Researcher: The target is a bacterial carrier domain-containing protein.

Target sequence: MTLEQKIALLAETIETDSKNLILARSLDSLDEWDSLALISLIGMFSKSFGRNIPVETLKEFKTVQDIVNEMHE

Starting minibinder: SADLEDRIPRLVRKIRRLLRALREKASNRRNRERLREIRRRFDQILWSQLANFGEHPDHHDGPSGALEILYNFLERIYKMLRPELEEIESR

Folding the sequences together gives this model.
Amino acid sequence: MTLEQKIALLAETIETDSKNLILARSLDSLDEWDSLALISLIGMFSKSFGRNIPVETLKEFKTVQDIVNEMHE
Amino acid sequence: SADLEDRIPRLVRKIRRLLRALREKASNRRNRERLREIRRRFDQILWSQLANFGEHPDHHDGPSGALEILYNFLERIYKMLRPELEEIESR
């Protein structure tokens, strides 16, 4: 899966414009980054990558890069 | 289960769209403050539920059981929010 495909999937998952998802972007600066976004990520990682990432790990993410780093099988 | 893995994202999208509609239609300060308070309260509950989910994901009926508990909780949030939208739209 290419970087562009990962960004598009993430944008769909948390319902934001992919232009907002620059890798260095702080997640705290995204209005869409909230408890519902974390739930959506749990579902996305399970469905698209077969991964059950612990909530505590997801809560520690600070940038878009942190999410993208985990988007693999 | 794969069924829950599809249904959870769809339900989250419904909730997000409902919250967006509520915010856009809350034209006065009182309604905006009420929506903020409702959001804060269910975020607190949701975070507590997610913390328990991450702590002991295996003590349910496996991962599928844990996802079903999360789905049922999200469904309760959706049902709580819909009357708020109808109330605001009637004003």

Modeller: Every structure and outcome here is a computed prediction, and none has been measured.

Researcher: The first round puts asparagine in place of Arg39 and tyrosine in place of Trp47, both in the binder's second helix. What happens?

Modeller: The variant scores below the start, which remains the current lead. Neither design settles into a reliable position on the target, so contacts cannot explain the difference.

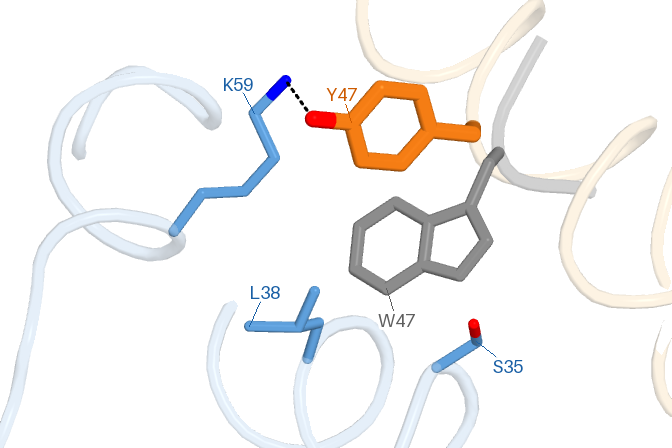
Tyrosine in place of binder Trp47 near target Ser35, Leu38 and Lys59, with the old side chain gray, the new one orange and target residues blue. These views use one predicted model apiece and draw its polar contacts as dashes; the text counts only contacts that most of the models share.

Researcher: What about methionine in place of Trp47, with arginine in place of Pro63 in the third helix?

Modeller: Predicted affinity rises, and this becomes the current lead. A well-defined complex appears, with Met47 resting against the target's Ser35, Leu38 and Lys59, and Arg63 grazing its Ser46 and Asn52. A flexible side chain may fit where a rigid ring could not, though either mutation could be responsible.

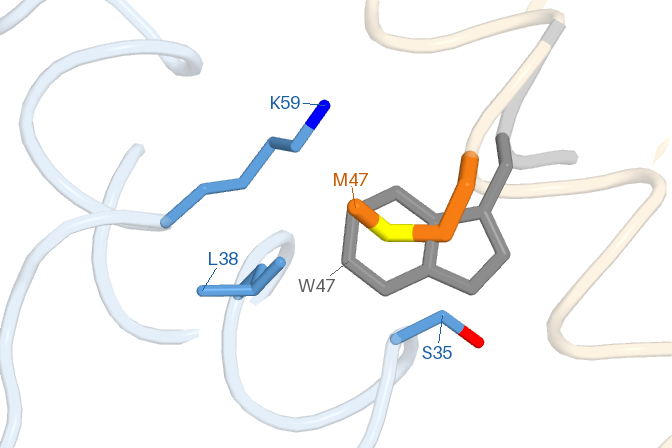
Methionine in place of binder Trp47, with target Ser35, Leu38 and Lys59.

Researcher: And methionine in place of Leu22 in the first helix, with alanine in place of Arg40 in the second?

Modeller: Predicted binding is essentially unchanged, so neither is kept. Neither position makes lasting contact with the target, before or after. A salt bridge appears between binder Asp6 and target Lys47, without evident benefit.

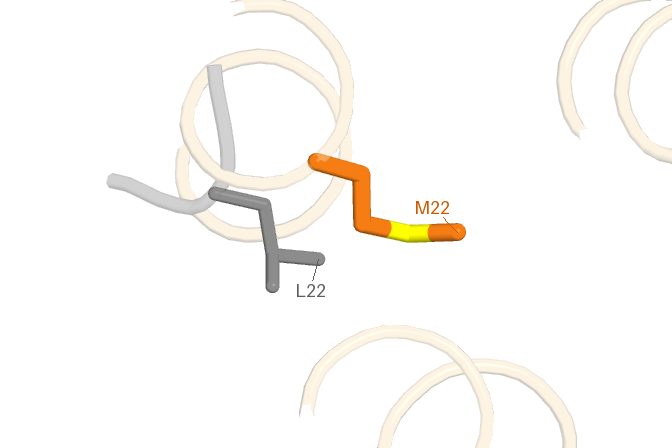
Methionine in place of binder Leu22, with no target residue close enough to draw.

Researcher: How does histidine in place of Ala51, in the second helix, fare with serine in place of Arg63?

Modeller: That is a poorer predicted binder. Ala51 only brushes the target's Val55 and Glu56, whereas histidine leans on Glu56 and hydrogen-bonds to it. Ser63, however, loses the arginine's light contacts. The new bond is not enough to make the pair worthwhile.

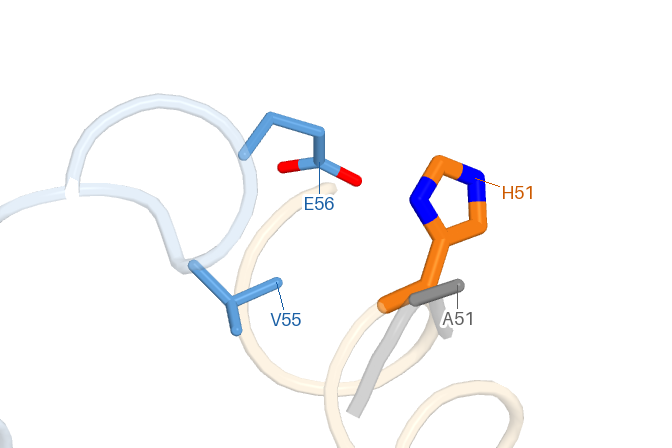
Histidine in place of binder Ala51, with target Val55 and Glu56.

Researcher: Take valine in place of Leu50, also in the second helix, and histidine in place of Arg63.

Modeller: The modelled interaction gets weaker, and the binder's placement becomes uncertain. In the current lead, Leu50 sits against the target's hydrophobic Leu38, Ile39 and Val55. Valine may be too short to reach them, although losing Arg63 could also matter.

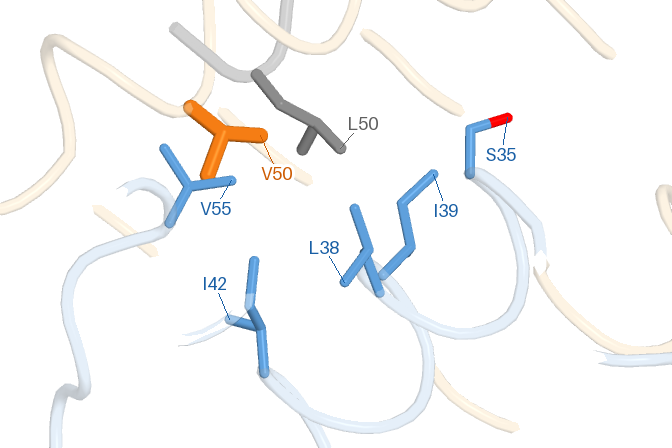
Valine in place of binder Leu50, with target Leu38, Ile39 and Val55 among the residues drawn.

Researcher: What comes of asparagine in place of Leu46 and tyrosine in place of Met47?

Modeller: Predicted affinity falls sharply, and no dependable complex remains. Leu46 normally covers the target's Ser35 and Ile39, next to Met47 on the second helix. A polar amide probably suits that partly greasy surface badly, and the ring may crowd methionine's site, but the effects cannot be separated.

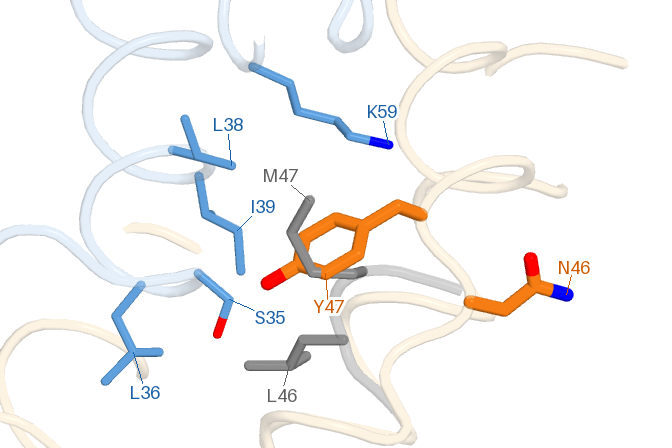
Tyrosine in place of binder Met47 and asparagine in place of Leu46, laid onto the earlier pose by target Ser35, Leu38, Ile39 and Lys59.

Researcher: Does glutamate in place of Asp61, in the third helix, change anything?

Modeller: It scores about level with the current lead and is not adopted. The charge is conserved, and neither side chain has a steady partner on the target.

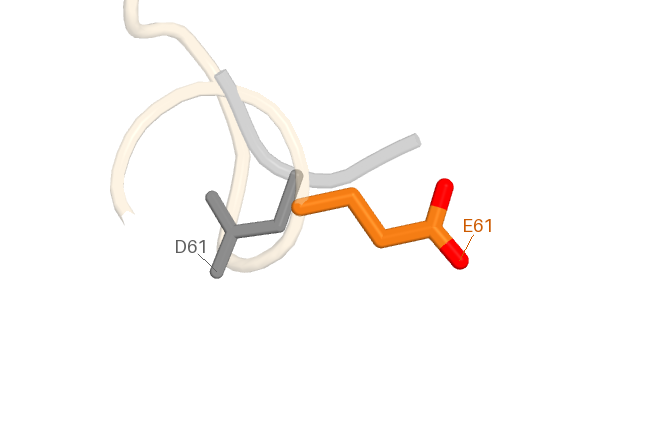
Glutamate in place of binder Asp61, with the old binder laid onto the new pose and no target residue close enough to draw.

Researcher: Suppose we have glycine in place of both Leu50 and Ala51.

Modeller: That is predicted to diminish binding greatly, leaving the docking unresolved. It removes the leucine that meets the target's Leu38, Ile39 and Val55, and the methyl group near its Glu56. Adjacent glycines also tend to loosen a helix, which may add to the damage.

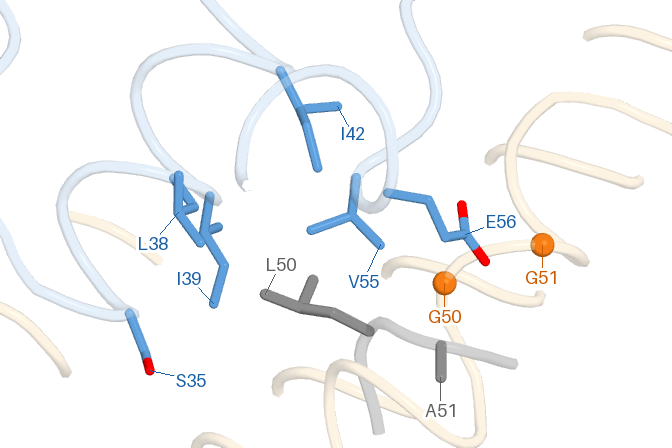
Glycine in place of binder Leu50 and Ala51, with target residues including Leu38, Ile39, Val55 and Glu56.

Researcher: In the first helix, what about glutamine in place of Glu5 and histidine in place of Ile8?

Modeller: The variant scores far below the current lead and has no convincing placement. Glu5 has no regular target contact and Ile8 only skims the target's Ile39, so contacts explain little. Perhaps the isoleucine helps hold the binder's own helices together.

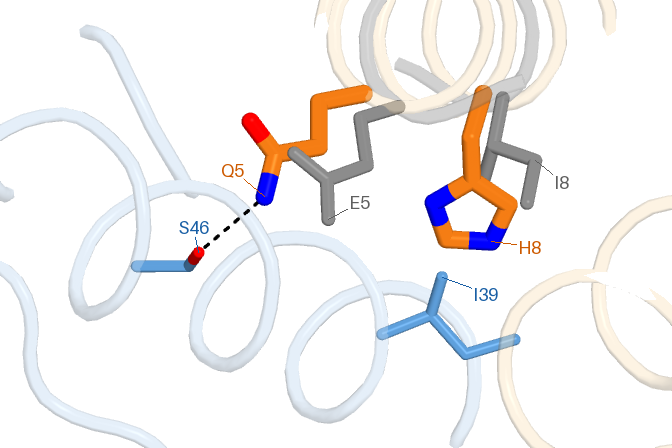
Histidine in place of binder Ile8 and glutamine in place of Glu5, with target Ile39 and Ser46.

Researcher: And histidine in place of Leu50, on its own?

Modeller: The modelled interaction gets much weaker, and the binder no longer docks reliably. This time the loss belongs to position 50 alone. A flat, polar ring is presumably a poor match for the target's Leu38, Ile39 and Val55.

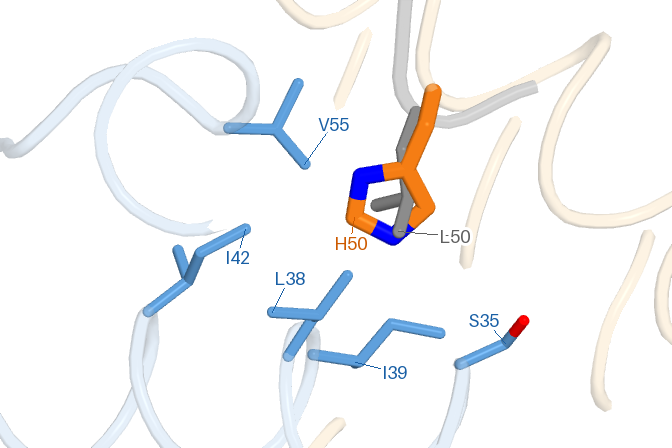
Histidine in place of binder Leu50, with target residues including Leu38, Ile39 and Val55.

Researcher: This round has tryptophan in place of Met47 and serine in place of Arg63.

Modeller: Predicted affinity falls, and the complex becomes ill-defined. Methionine's fit against the target's Ser35, Leu38 and Lys59 is gone. Ser63 allowed a defined complex when paired with His51, which casts suspicion on the bulky tryptophan without proving the case.

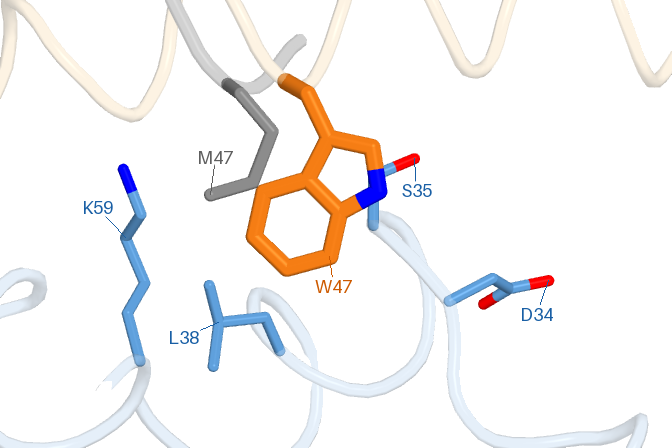
Tryptophan in place of binder Met47, with target Asp34, Ser35, Leu38 and Lys59.

Researcher: What of aspartate in place of Arg16 in the first helix, and valine in place of Leu74 in the third?

Modeller: It is a far poorer predicted binder, with no trustworthy docking. Arg16 lies along the target's Ile14, Glu15 and Leu36 and hydrogen-bonds to the Leu36 backbone, while Leu74 meets its Ile39. Aspartate would bring negative charge near Glu15 and valine has less reach, so both may contribute.

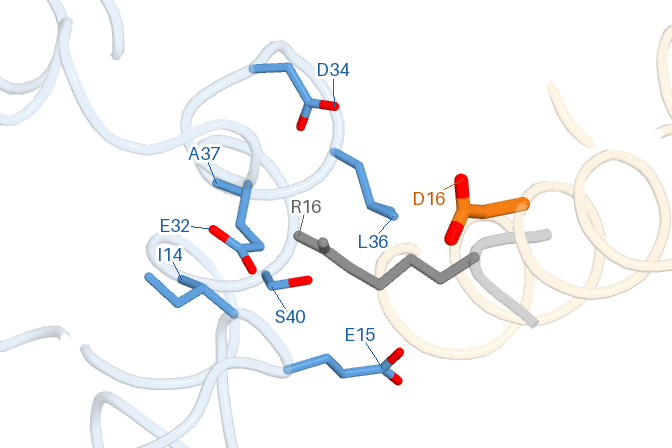
Aspartate in place of binder Arg16, with target residues including Ile14, Glu15 and Leu36.

Researcher: How about lysine in place of both Arg23, in the first helix, and Arg39?

Modeller: Predicted affinity rises sharply, making this the current lead. Lys39 preserves the arginine's salt bridge to the target's Asp34, and position 23 still has no steady partner. Elsewhere, binder Arg16 gains a salt bridge to target Glu15, and binder Arg20 hydrogen-bonds to that residue's backbone. The first helix may be seated better, but neither lysine can be credited individually.

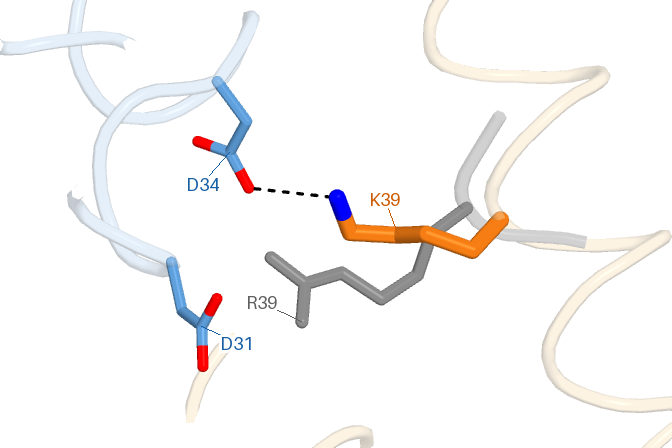
Lysine in place of binder Arg39, with target Asp31 and Asp34.

Researcher: What does isoleucine in place of Leu50 do?

Modeller: The modelled interaction holds about steady, and leucine stays. Both side chains nestle against the target's Ile39 and Val55. Taken with the earlier rounds, this suggests the site needs a hydrocarbon of about this size and tolerates different branching.

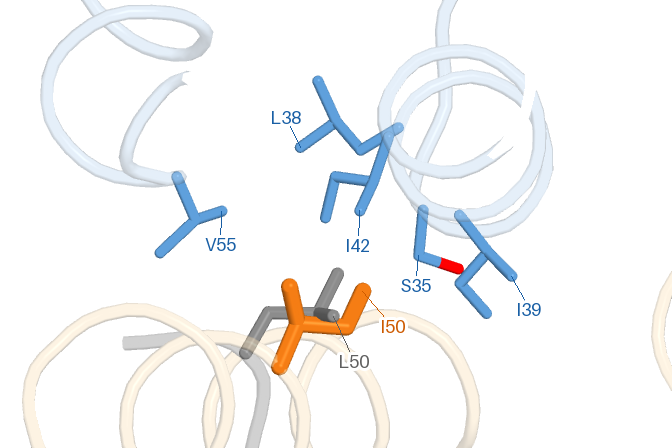
Isoleucine in place of binder Leu50, with target residues including Ile39 and Val55.

Researcher: And leucine in place of Phe53, further along the second helix?

Modeller: It is predicted to boost binding and joins the current lead. Either residue makes only glancing contact with the target's Ile42, so the contacts do not explain the gain. The smaller side chain might sit more comfortably at the interface's edge.

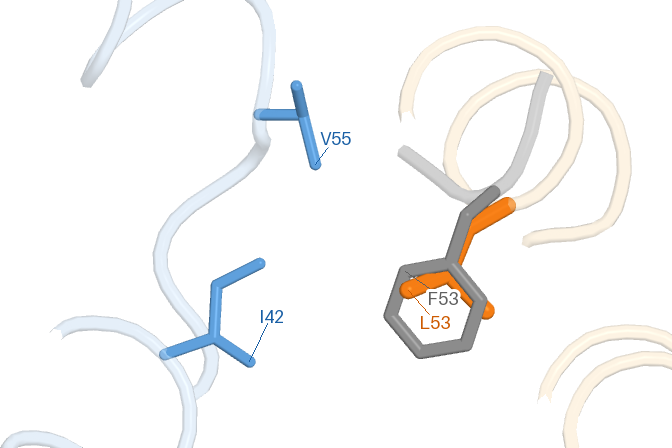
Leucine in place of binder Phe53, with target Ile42 and Val55.

Researcher: Consider glutamine in place of Lys39 with serine in place of Ala51.

Modeller: That scores below the current lead. Ser51 adds hydrogen bonds to the target's Glu56 and Lys59, but Gln39 reduces the salt bridge with target Asp34 to a hydrogen bond. The lost charge pairing may outweigh whatever serine offers.

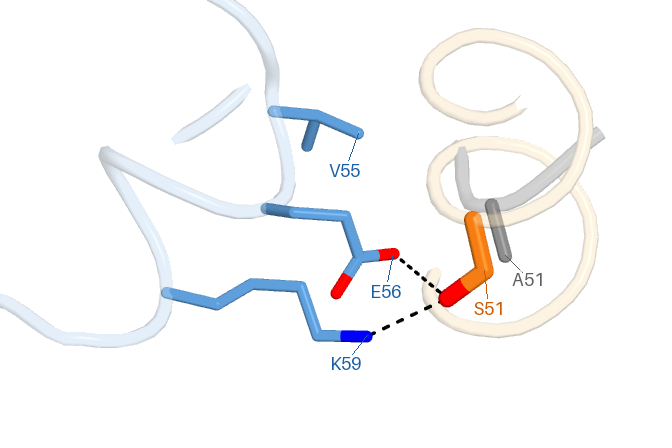
Serine in place of binder Ala51, with target Val55, Glu56 and Lys59.

Researcher: What happens with glutamate in place of Lys39 and phenylalanine in place of Met47?

Modeller: The modelled interaction gets far weaker, and the binder's position is uncertain. Glutamate would face the target's Asp34 with a like charge, replacing attraction with repulsion. Phenylalanine puts another rigid ring where methionine meets the target's Ser35, Leu38 and Lys59. Either could account for the result.

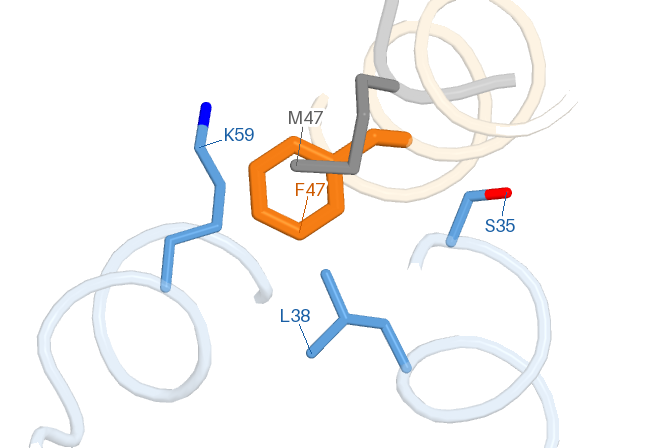
Phenylalanine in place of binder Met47, laid onto the earlier pose by target Ser35, Leu38 and Lys59.

Researcher: And aspartate in place of Ala51, with alanine in place of Met80 in the third helix?

Modeller: This is a better predicted binder, and both mutations enter the current lead. Where alanine merely brushed target Glu56, Asp51 forms a salt bridge with target Lys59. Position 80 stays off the interface. Binder Lys23 now pairs with target Asp31 and binder Leu46 reaches target Leu36, while the binder's Val12 and Leu50 lose touch with target Ile39 and Val55, respectively. The new charge pairs plausibly help, though Asp51 is never tested alone.

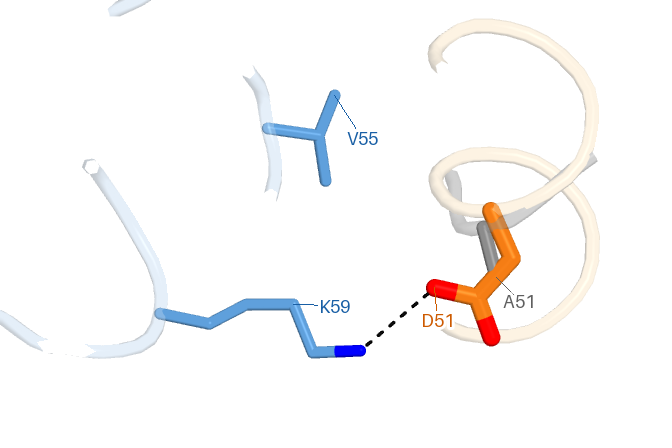
Aspartate in place of binder Ala51, with target Val55 and Lys59.

Researcher: What about threonine in place of Val12, in the first helix, and arginine in place of Leu46?

Modeller: Predicted affinity falls steeply, with no reliable complex, and both are dropped. Val12 rests on the target's Leu36, and Leu46 on its Ser35, Leu36 and Ile39. Burying a hydroxyl and a charge against this largely hydrophobic surface is probably costly.

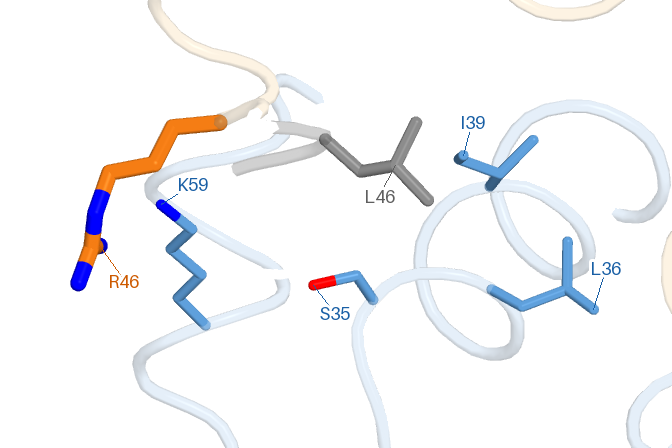
Arginine in place of binder Leu46, with target Ser35, Leu36, Ile39 and Lys59.

Researcher: Which design comes out best overall?

Modeller: The one carrying Lys23, Lys39, Met47, Asp51, Leu53, Arg63 and Ala80. It scores far above the start, and its interface is predicted with confidence.

Final sequence: SADLEDRIPRLVRKIRRLLRALKEKASNRRNRERLREIKRRFDQILMSQLDNLGEHPDHHDGRSGALEILYNFLERIYKALRPELEEIESR

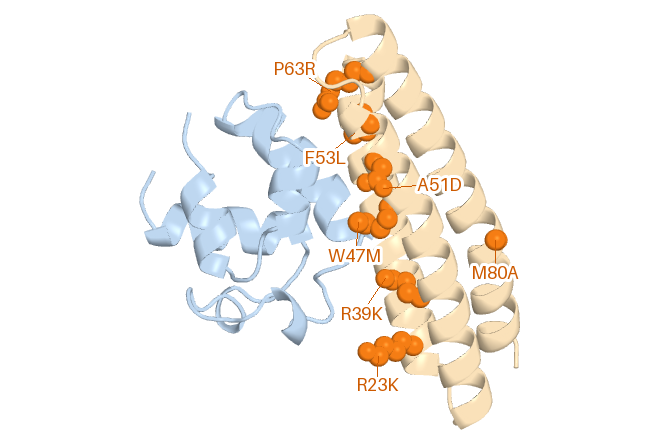
The final complex, with the target pale blue, the binder pale orange and side chains that differ from the start as orange spheres.

Researcher: So what does this target want from a binder?

Modeller: The predictions favor aliphatic side chains over the target's Leu36, Leu38 and Ile39, supplied by the binder's Val12, Ile15, Leu46, Met47, Leu50 and Leu70. Position 50 does well with leucine or isoleucine, position 47 with flexible methionine, and position 53 better with leucine than phenylalanine.

Around that patch they favor complementary charges. The binder's Arg13, Arg16, Arg17 and Arg20 gather at target Glu15, while its Lys23 pairs with target Asp31, Lys39 with target Asp34, and Asp51 with target Lys59.

They disfavor polar or undersized residues in the hydrophobic center, aromatic rings at binder position 47, and loss of positive charge at 16 or 39, although most of that evidence comes from paired mutations. An added hydrogen bond at the rim is no guarantee of stronger predicted binding.